The target is a cadherin domain-containing protein from Brevefilum fermentans: MIRGMGTCKGGDVPWLSENPKSGTIPPGGEVAIAVTFDSTGLGIGDYFAIIRVSSPPAPAIDVPVTLHVINEAPVAEDQAVTTPFNTPIAISLVATDPDGDVLAYSIVGGPGHGVLEYGMGELPALTYIPNPTWSGVDSFTFKANDGLIDSNIATVTITVGAKPLNKIFLPLIRR

The starting binder is an antibody Fv, numbered sequentially along its heavy and light chains: VH: EVQLVESGGNLVQPGGSLRLSCEVSGFPVSRFAMSWVRQAPGQGLEWLSIIFSQGETSYAESVKDRFTISRPDSKNTLYLQMNSLRAEDTGTYFCARLDATLSLGMDVWGQGTTVTVSS VL: DIQMTQSPSSLSASVGDRVTITCQASQDIIKNLNWYQQKPGKAPKLLIYGADKLHTGVSSKFSGSGSGTHFTLTISSLQPEDIATYYCQQFGGMLVSFGGGTKVEIK

The predicted pose of the binder on its target:
Amino acid sequence: MIRGMGTCKGGDVPWLSENPKSGTIPPGGEVAIAVTFDSTGLGIGDYFAIIRVSSPPAPAIDVPVTLHVINEAPVAEDQAVTTPFNTPIAISLVATDPDGDVLAYSIVGGPGHGVLEYGMGELPALTYIPNPTWSGVDSFTFKANDGLIDSNIATVTITVGAKPLNKIFLPLIRR
Amino acid sequence: EVQLVESGGNLVQPGGSLRLSCEVSGFPVSRFAMSWVRQAPGQGLEWLSIIFSQGETSYAESVKDRFTISRPDSKNTLYLQMNSLRAEDTGTYFCARLDATLSLGMDVWGQGTTVTVSS
Amino acid sequence: DIQMTQSPSSLSASVGDRVTITCQASQDIIKNLNWYQQKPGKAPKLLIYGADKLHTGVSSKFSGSGSGTHFTLTISSLQPEDIATYYCQQFGGMLVSFGGGTKVEIK
């Protein structure tokens, strides 16, 4: 039966934390330590540290830890929008980066039944303008880049509503 | 300063051809949809043609197959090639910039160039 | 093609009058309608976009309203500098059309 009080201490690095940092282990008992890695602000590469577990007078135990920082591809999202007949619609393209990087967007394949315009705005904001006779489903594709690698290619689907019925004007009969 | 300046208006005979230019300052011509609009003496505005930022074009029926809008990016200039000119093509020709964020309103206009088609 | 019918074709009003100009589309264009002012010998100037939004630098005496097929431009108090021809314009699909214009004069 062994009863003791100990501490655990990571290296002095901002990307590593442990919880709890200290505690009492009952005789014959055990305590789980949660280790959290945070790669925010780190470049690509391998990072090394030691978690030291101390319970004097026993010798300290050093647990080596490695953080591998890799760049994950951004994820572009498929989107669906609807617009009435002959009606331009503003679209904001959506992609996320697991690493939190700023994304650059580009159109991969343009629409078959309309055009894309930006005006004073820039991607990811754009306007889809359907062809004058078109109603039905159109689509275009885009991707995002985090400065290193491209996302998947995502599809934006636009449903353009049917041509509305024309108003019928009956002649007025005056007496 | 954002500016559009048309040129190339002239006196021509029916059946003739003419090329109008619109020199663009203050923004890249390929960034925006661009249009030609004409106005006969004492008459209203008549839209003629548009070229979208990605190069797609559209024409009014009255000039389809006779007029061609183009925008070679190397010169930051919009063109209107007019063939088979008729007396009813007489008027002042404006170039204009459209902005999708302004409901495709024509927010910048040139001062116009005058075309006269007369025998 | 969408036809734009603008009325009246001309009007004459006194300084300080409220002036209303109408534009009717041959089919529903939602709010895809813009208004322009053209003074004699000058290029047109965008006043109102999206039926009811005031363009930057335009006096708030101009206002627009409407949706669907019926639209109005209102000048709240007519002044000599407002002598001009006013045009509506729609954008449907890849086609543009203008109304026939309304010439505004002072009595």

Every structure and binding outcome here is a prediction from a modeled interface, not a measurement.

How does light G92V compare with the starting design, our baseline? This CDR-L3 glycine only grazes the target's N86. The variant probably underperforms the baseline and is dropped. Valine does rest against N86, but its branched side chain may be awkward in this part of the loop.

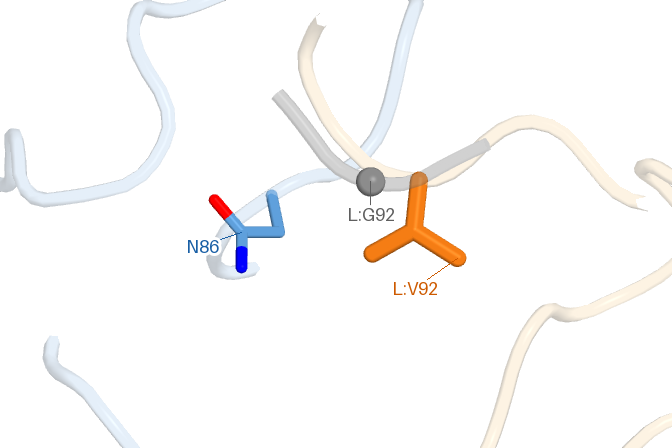
Light G92V beside target N86, with the old side chain in gray, the new one in orange and target residues in blue. These views use one predicted model apiece and draw its polar contacts as dashes; a bond that most other predictions lack is treated as absent in the text.

Would heavy A33N make the binder better? The CDR-H1 alanine makes only faint contact with target E117. Probably not; it looks far worse. The model cannot place the variant on the target with confidence, so there are no new contacts to trust. One guess is that asparagine needs more room than the site offers.

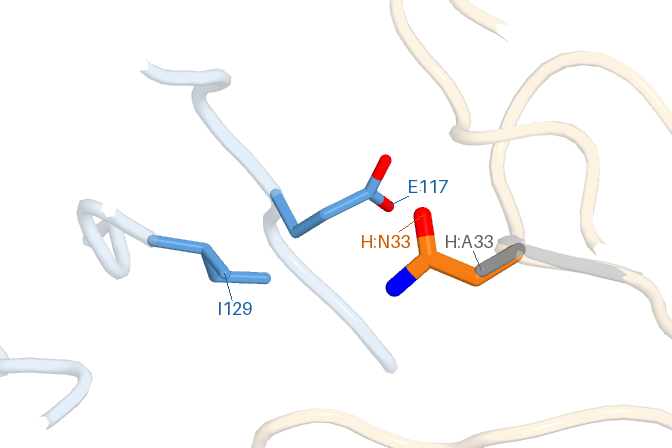
Heavy A33N laid onto the baseline's pose, near target E117 and I129.

Is heavy F32R a good or bad idea for binding? The phenylalanine, also in CDR-H1, lies against target G119 and M120. A good idea: predicted affinity rises, and this becomes the baseline. Arginine forms a salt bridge with target E122, while heavy S53 and Q54 gain hydrogen bonds to the backbone of target Y118. Light M94 loses touch with target P132. A long, positive side chain seems to suit this acidic loop, and may help seat CDR-H2 as well.

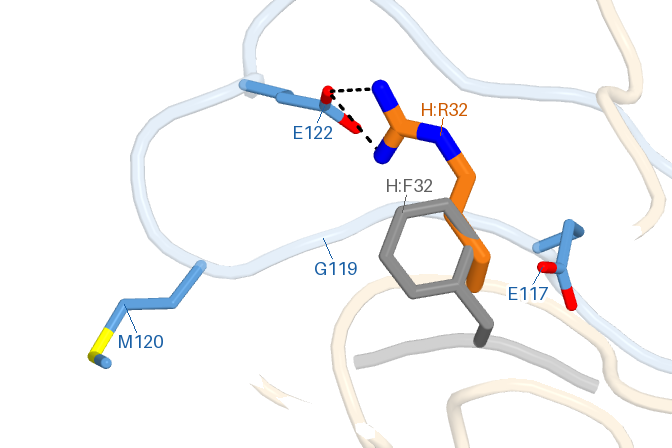
Heavy F32R with target E117, G119, M120 and E122.

Is heavy F52M + S53D bad news for binding? In CDR-H2, F52 covers target V115 and I129, and S53 hydrogen-bonds to target E117 and the Y118 backbone. Yes, it is predicted to be very bad news, and the baseline stays. No reliable binding pose emerges. Aspartate would put a negative charge beside E117, and methionine would give up a flat hydrophobic face. Either or both could be responsible.

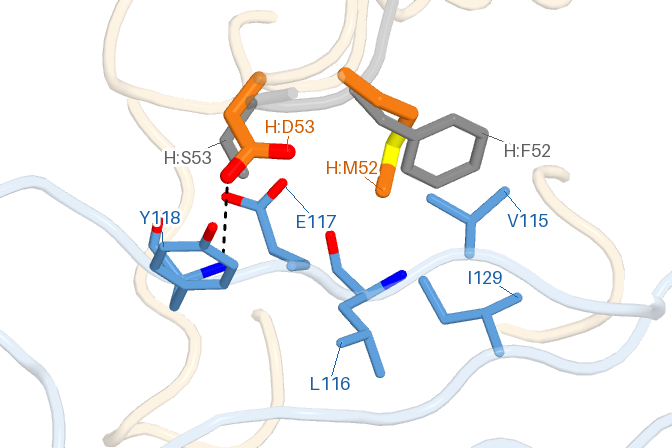
Heavy F52M + S53D with target V115, L116, E117, Y118 and I129.

Does heavy E56Q + A100P bind more or less avidly than the baseline? E56, in CDR-H2, rests on target V115, and A100, in CDR-H3, on target E117 and T127. More avidly, by prediction, so both changes carry forward. Q56 still meets V115 and P100 still meets E117, while heavy L104 picks up target P88 and light M94 picks up target I129. Removing a negative charge may help against an acidic surface, and proline may stiffen CDR-H3, but the credit cannot be divided.

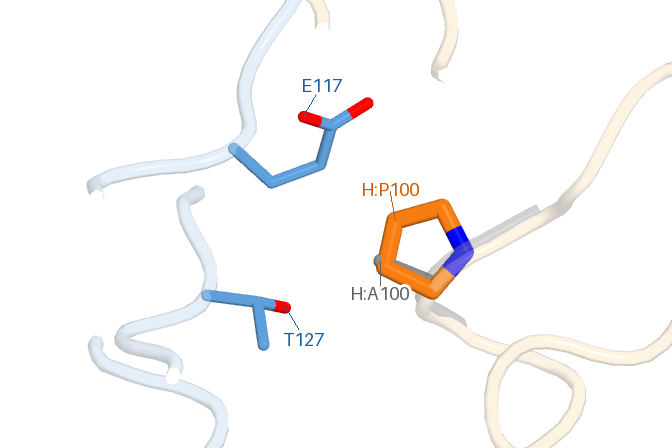
Heavy A100P with target E117 and T127.

How does light D28E measure up? This CDR-L1 aspartate sits against P164, near the end of the target sequence. The variant probably matches the baseline and is not kept. Glutamate touches the same proline with the same charge, so its extra length apparently finds nothing useful.

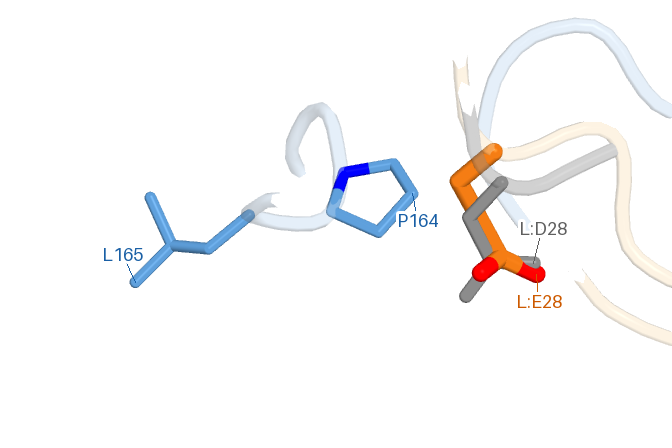
Light D28E near target P164 and L165.

Would heavy L104F improve the binder? The CDR-H3 leucine contacts target P88 and I129. Probably, yes, and it becomes the baseline. Phenylalanine keeps both partners and reaches target E117 and T127 too. Nearby, light L95 gains target P132, while light M94 loses target G114 and I129. The broader ring likely covers this partly hydrophobic patch more fully than leucine can.

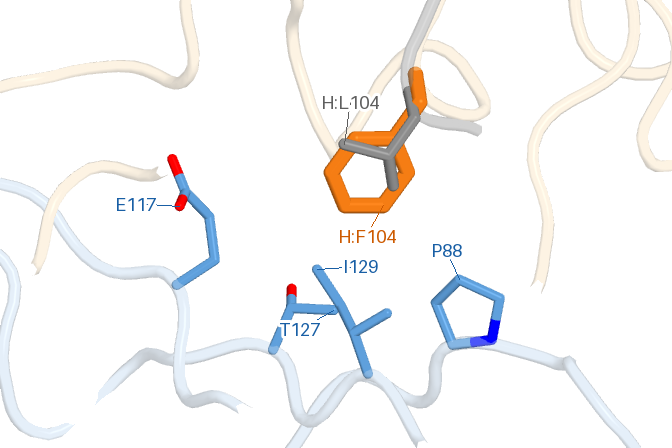
Heavy L104F with target P88, E117, T127 and I129.

What about heavy R32H + S53R: good idea or bad? R32 holds the salt bridge to target E122, and S53 makes hydrogen bonds to target E117 and Y118. A bad idea; predicted binding drops sharply, and neither change is kept. H32 has no stable partner, though R53 forms salt bridges with both E117 and E122. Meanwhile, heavy A33 loses a backbone hydrogen bond to E117, and heavy Q54 loses one of its bonds to Y118. The new charge pairs seem not to repay the disruption around them.

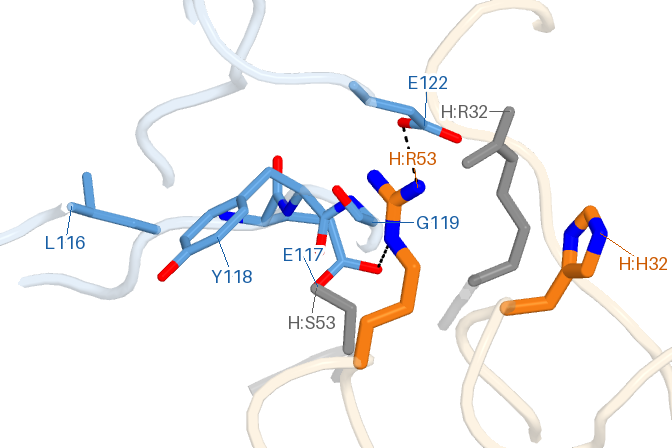
Heavy R32H + S53R with target L116, E117, Y118, G119 and E122.

Is light G92A bad news for binding? This is again the CDR-L3 glycine that brushes target N86. It is predicted to be neither good nor bad, so glycine stays. Alanine makes equally little contact, and light L95 slips off target P132 at no evident cost. Set beside the valine result, this suggests the position tolerates a methyl group better than a branched side chain.

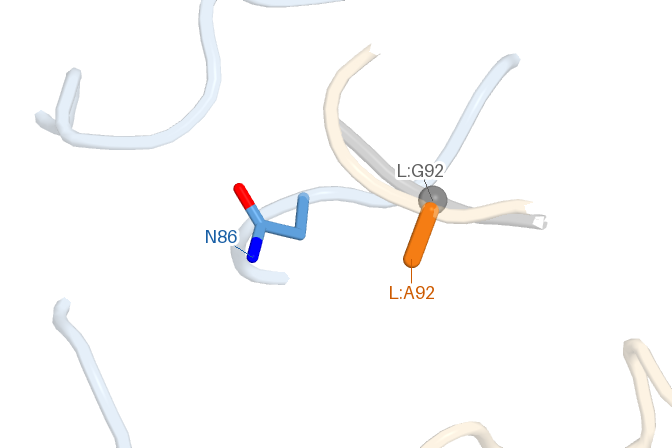
Light G92A beside target N86.

Does heavy S53R + F104Y bind more or less avidly? S53 bonds to target E117 and Y118, while F104 spans target P88, E117, T127 and I129. Far less avidly, the model predicts, and the pair is discarded. R53 again pairs with E117 and E122, and Y104 hydrogen-bonds to E117 but leaves T127. Heavy R31 replaces R32 at E122, heavy A33 loses its bond to E117, and heavy F52 comes off target V115. Both variants with R53 fare poorly, which suggests arginine crowds this site, although it is never tested alone.

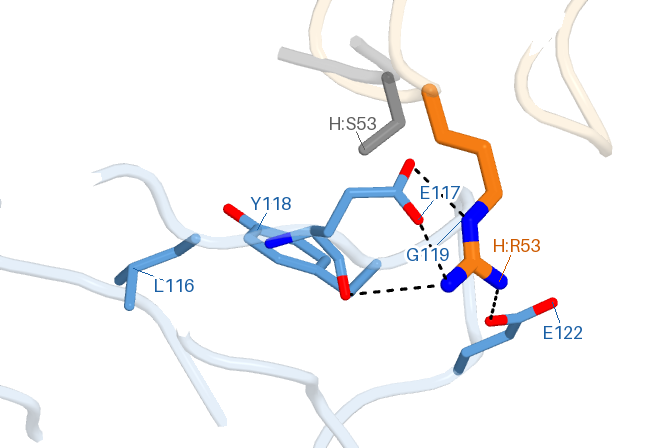
Heavy S53R with target L116, E117, Y118, G119 and E122.

How does heavy F52L + P100K compare with the baseline? F52 lies across target V115 and I129, and P100 now only skims target E117 and T127. The variant probably underperforms by a wide margin and is set aside. L52 contacts E117 in place of the two hydrophobic residues. K100 pairs with target E122, but heavy R32 loses that salt bridge, and heavy A33 and S53 each lose a hydrogen bond. Lysine may simply compete for a partner already taken, while leucine leaves the hydrophobic patch less well covered.

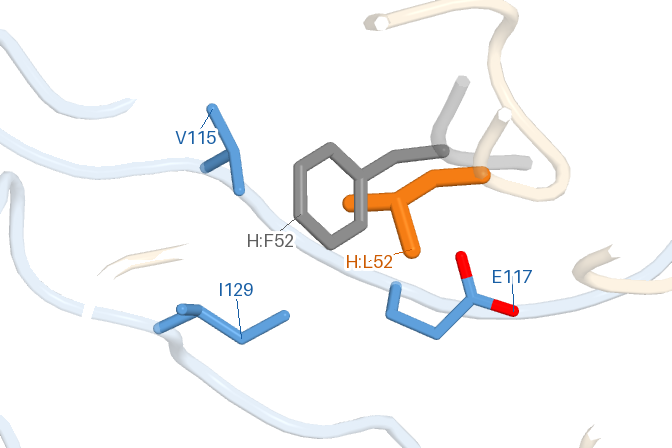
Heavy F52L with target V115, E117 and I129.

Would heavy Q54S make the binder better? This CDR-H2 glutamine lies against target Y118 and hydrogen-bonds to both its backbone and its side chain. Probably not; it looks much worse, so glutamine stays. Serine makes only glancing contact with target V115 and L116. It is polar too, but likely too short to reach Y118. Because this change comes alone, it is good evidence that Q54 matters in the model.

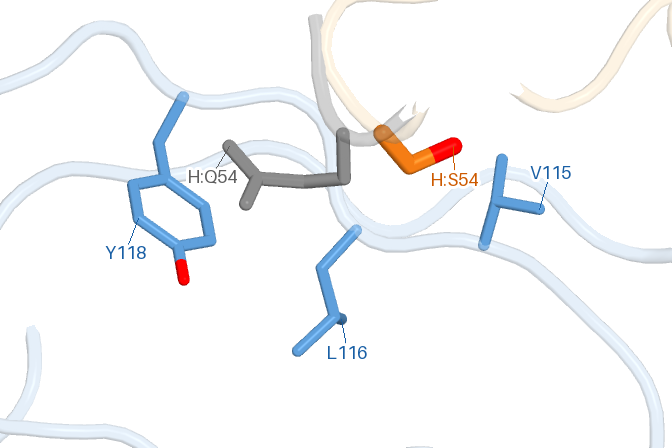
Heavy Q54S with target V115, L116 and Y118.

Is heavy R32F a good or bad idea at this point? It restores the original residue in place of the arginine paired with target E122. A bad idea; predicted binding falls, and arginine remains. Phenylalanine returns to target G119 and M120, and a few new packing contacts appear elsewhere. But the salt bridge goes, along with hydrogen bonds from heavy A33 to target E117 and from heavy S53 and Q54 to the Y118 backbone. This mirrors the earlier step and suggests R32 supports its neighbors' bonds.

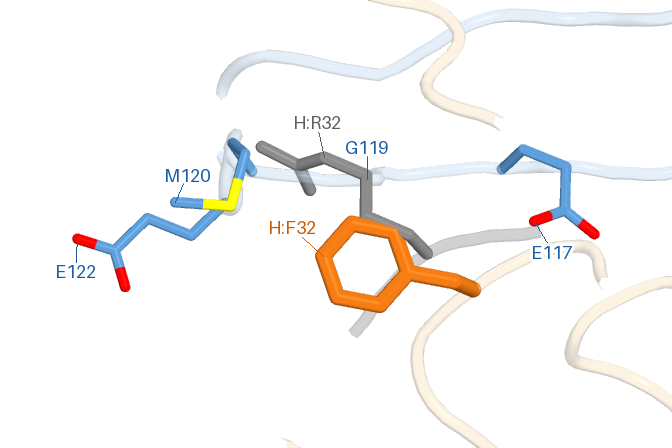
Heavy R32F with target E117, G119, M120 and E122.

Is heavy F52W + P100S bad news for binding? F52 sits on target V115 and I129, and P100 lightly touches target E117 and T127. Yes, the prediction is bad news, and the baseline holds. Tryptophan keeps both hydrophobic partners and adds E117, while serine just brushes T127. The contacts do not explain the decline. The larger ring could fit less comfortably, or CDR-H3 could loosen without its proline.

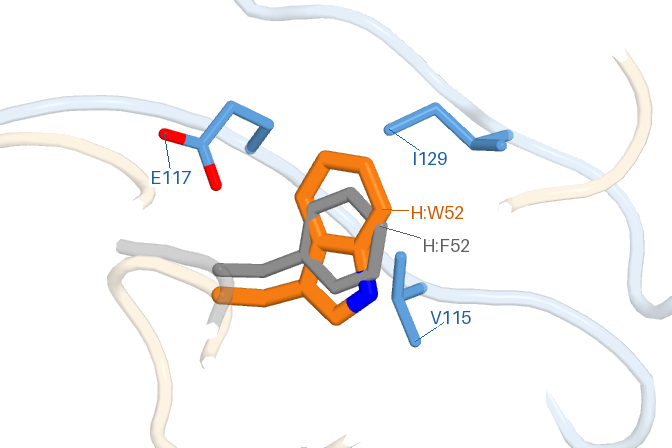
Heavy F52W with target V115, E117 and I129.

Does heavy R32F + Q56H bind more or less avidly than the baseline? R32 pairs with target E122, and Q56 leans on target V115. Less avidly, according to the model, so neither change carries forward. Histidine keeps the V115 contact, while F32 now hardly reaches target E117. Heavy R31 takes over the salt bridge to E122, apparently without making up for R32. Since R32F alone also lowers predicted binding, this step says little about histidine.

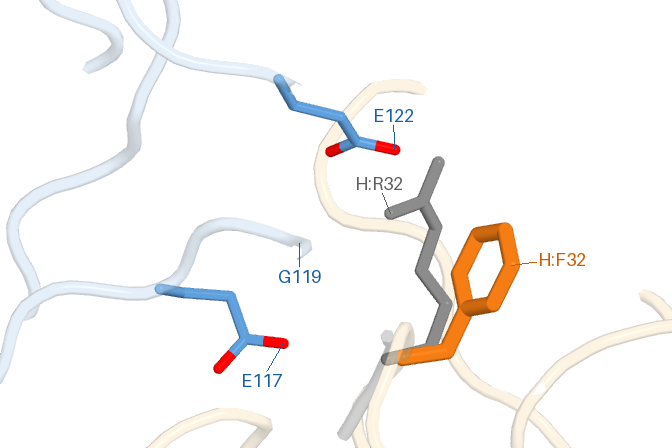
Heavy R32F with target E117, G119 and E122.

How does light L95F fare? The CDR-L3 leucine rests on target P132. It probably matches the baseline, so leucine is retained. Phenylalanine meets the same proline and nothing more. Unlike at heavy position 104, a larger hydrophobic side chain seems to find no additional surface to cover.

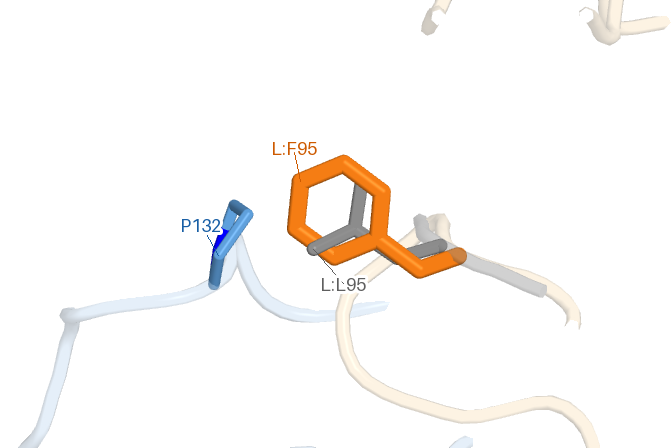
Light L95F against target P132.

Would heavy A33P + light G93L make the binder better? Heavy A33 uses its backbone to hydrogen-bond to target E117, and light G93, in CDR-L3, bonds backbone to backbone with target N86. Probably not; it looks far worse, and both changes are dropped. P33 touches E117, but proline has no backbone NH to donate, and the bond is gone. L93 keeps a bond to N86 and adds packing there and on target P132. Heavy F52 also leaves target V115, and heavy S53 loses its bond to the Y118 backbone. The proline is a plausible cause, though the leucine cannot be cleared.

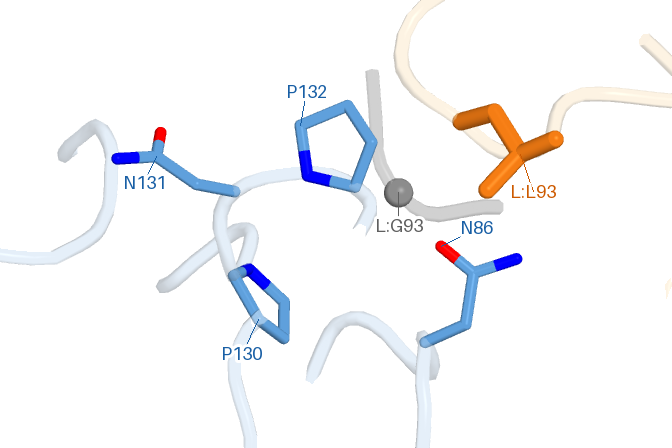
Light G93L with target N86, P130, N131 and P132.

The best design overall carries heavy F32R + E56Q + A100P + L104F, with the light chain unchanged. It has a confidently modeled interface and is predicted to bind far better than the start: VH: EVQLVESGGNLVQPGGSLRLSCEVSGFPVSRRAMSWVRQAPGQGLEWLSIIFSQGQTSYAESVKDRFTISRPDSKNTLYLQMNSLRAEDTGTYFCARLDPTLSFGMDVWGQGTTVTVSS VL: DIQMTQSPSSLSASVGDRVTITCQASQDIIKNLNWYQQKPGKAPKLLIYGADKLHTGVSSKFSGSGSGTHFTLTISSLQPEDIATYYCQQFGGMLVSFGGGTKVEIK

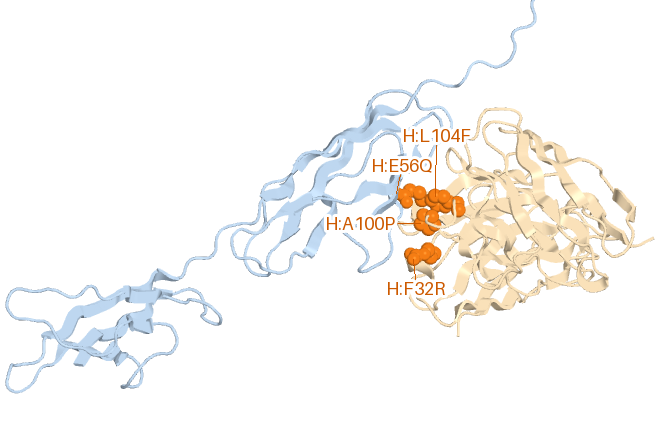
The whole final complex, with the target in pale blue, the binder in pale orange and side chains that differ from the start as orange spheres.

So what does this target want? Along its stretch from E117 to E122, the predictions favor precisely placed polar groups: arginine at heavy 32 to pair with E122, a small alanine at heavy 33 with its backbone free to bond to E117, serine at heavy 53 for E117 and Y118, and glutamine at heavy 54, long enough to hold Y118. Over target P88, V115 and I129, they favor phenylalanine at heavy 104 and, on less direct evidence, at heavy 52. Heavy Q56 and P100 are favored as a pair.

The light chain completes the modeled interface, with I30 on target P84, F91 on P88 and I129, G93 bonded to N86, and M94 on V115 and N131. Light 92 is best kept small, while light 28 and 95 tolerate the similar side chains tried.

The predictions argue against enlarging heavy 33, shortening heavy 54 or giving up heavy R32. They also disfavor the combinations that put a charge at heavy 53 or lysine at heavy 100. Several weaker variants gain salt bridges or packing while losing hydrogen bonds to target E117 and Y118, so a new contact is worth weighing against whatever it displaces.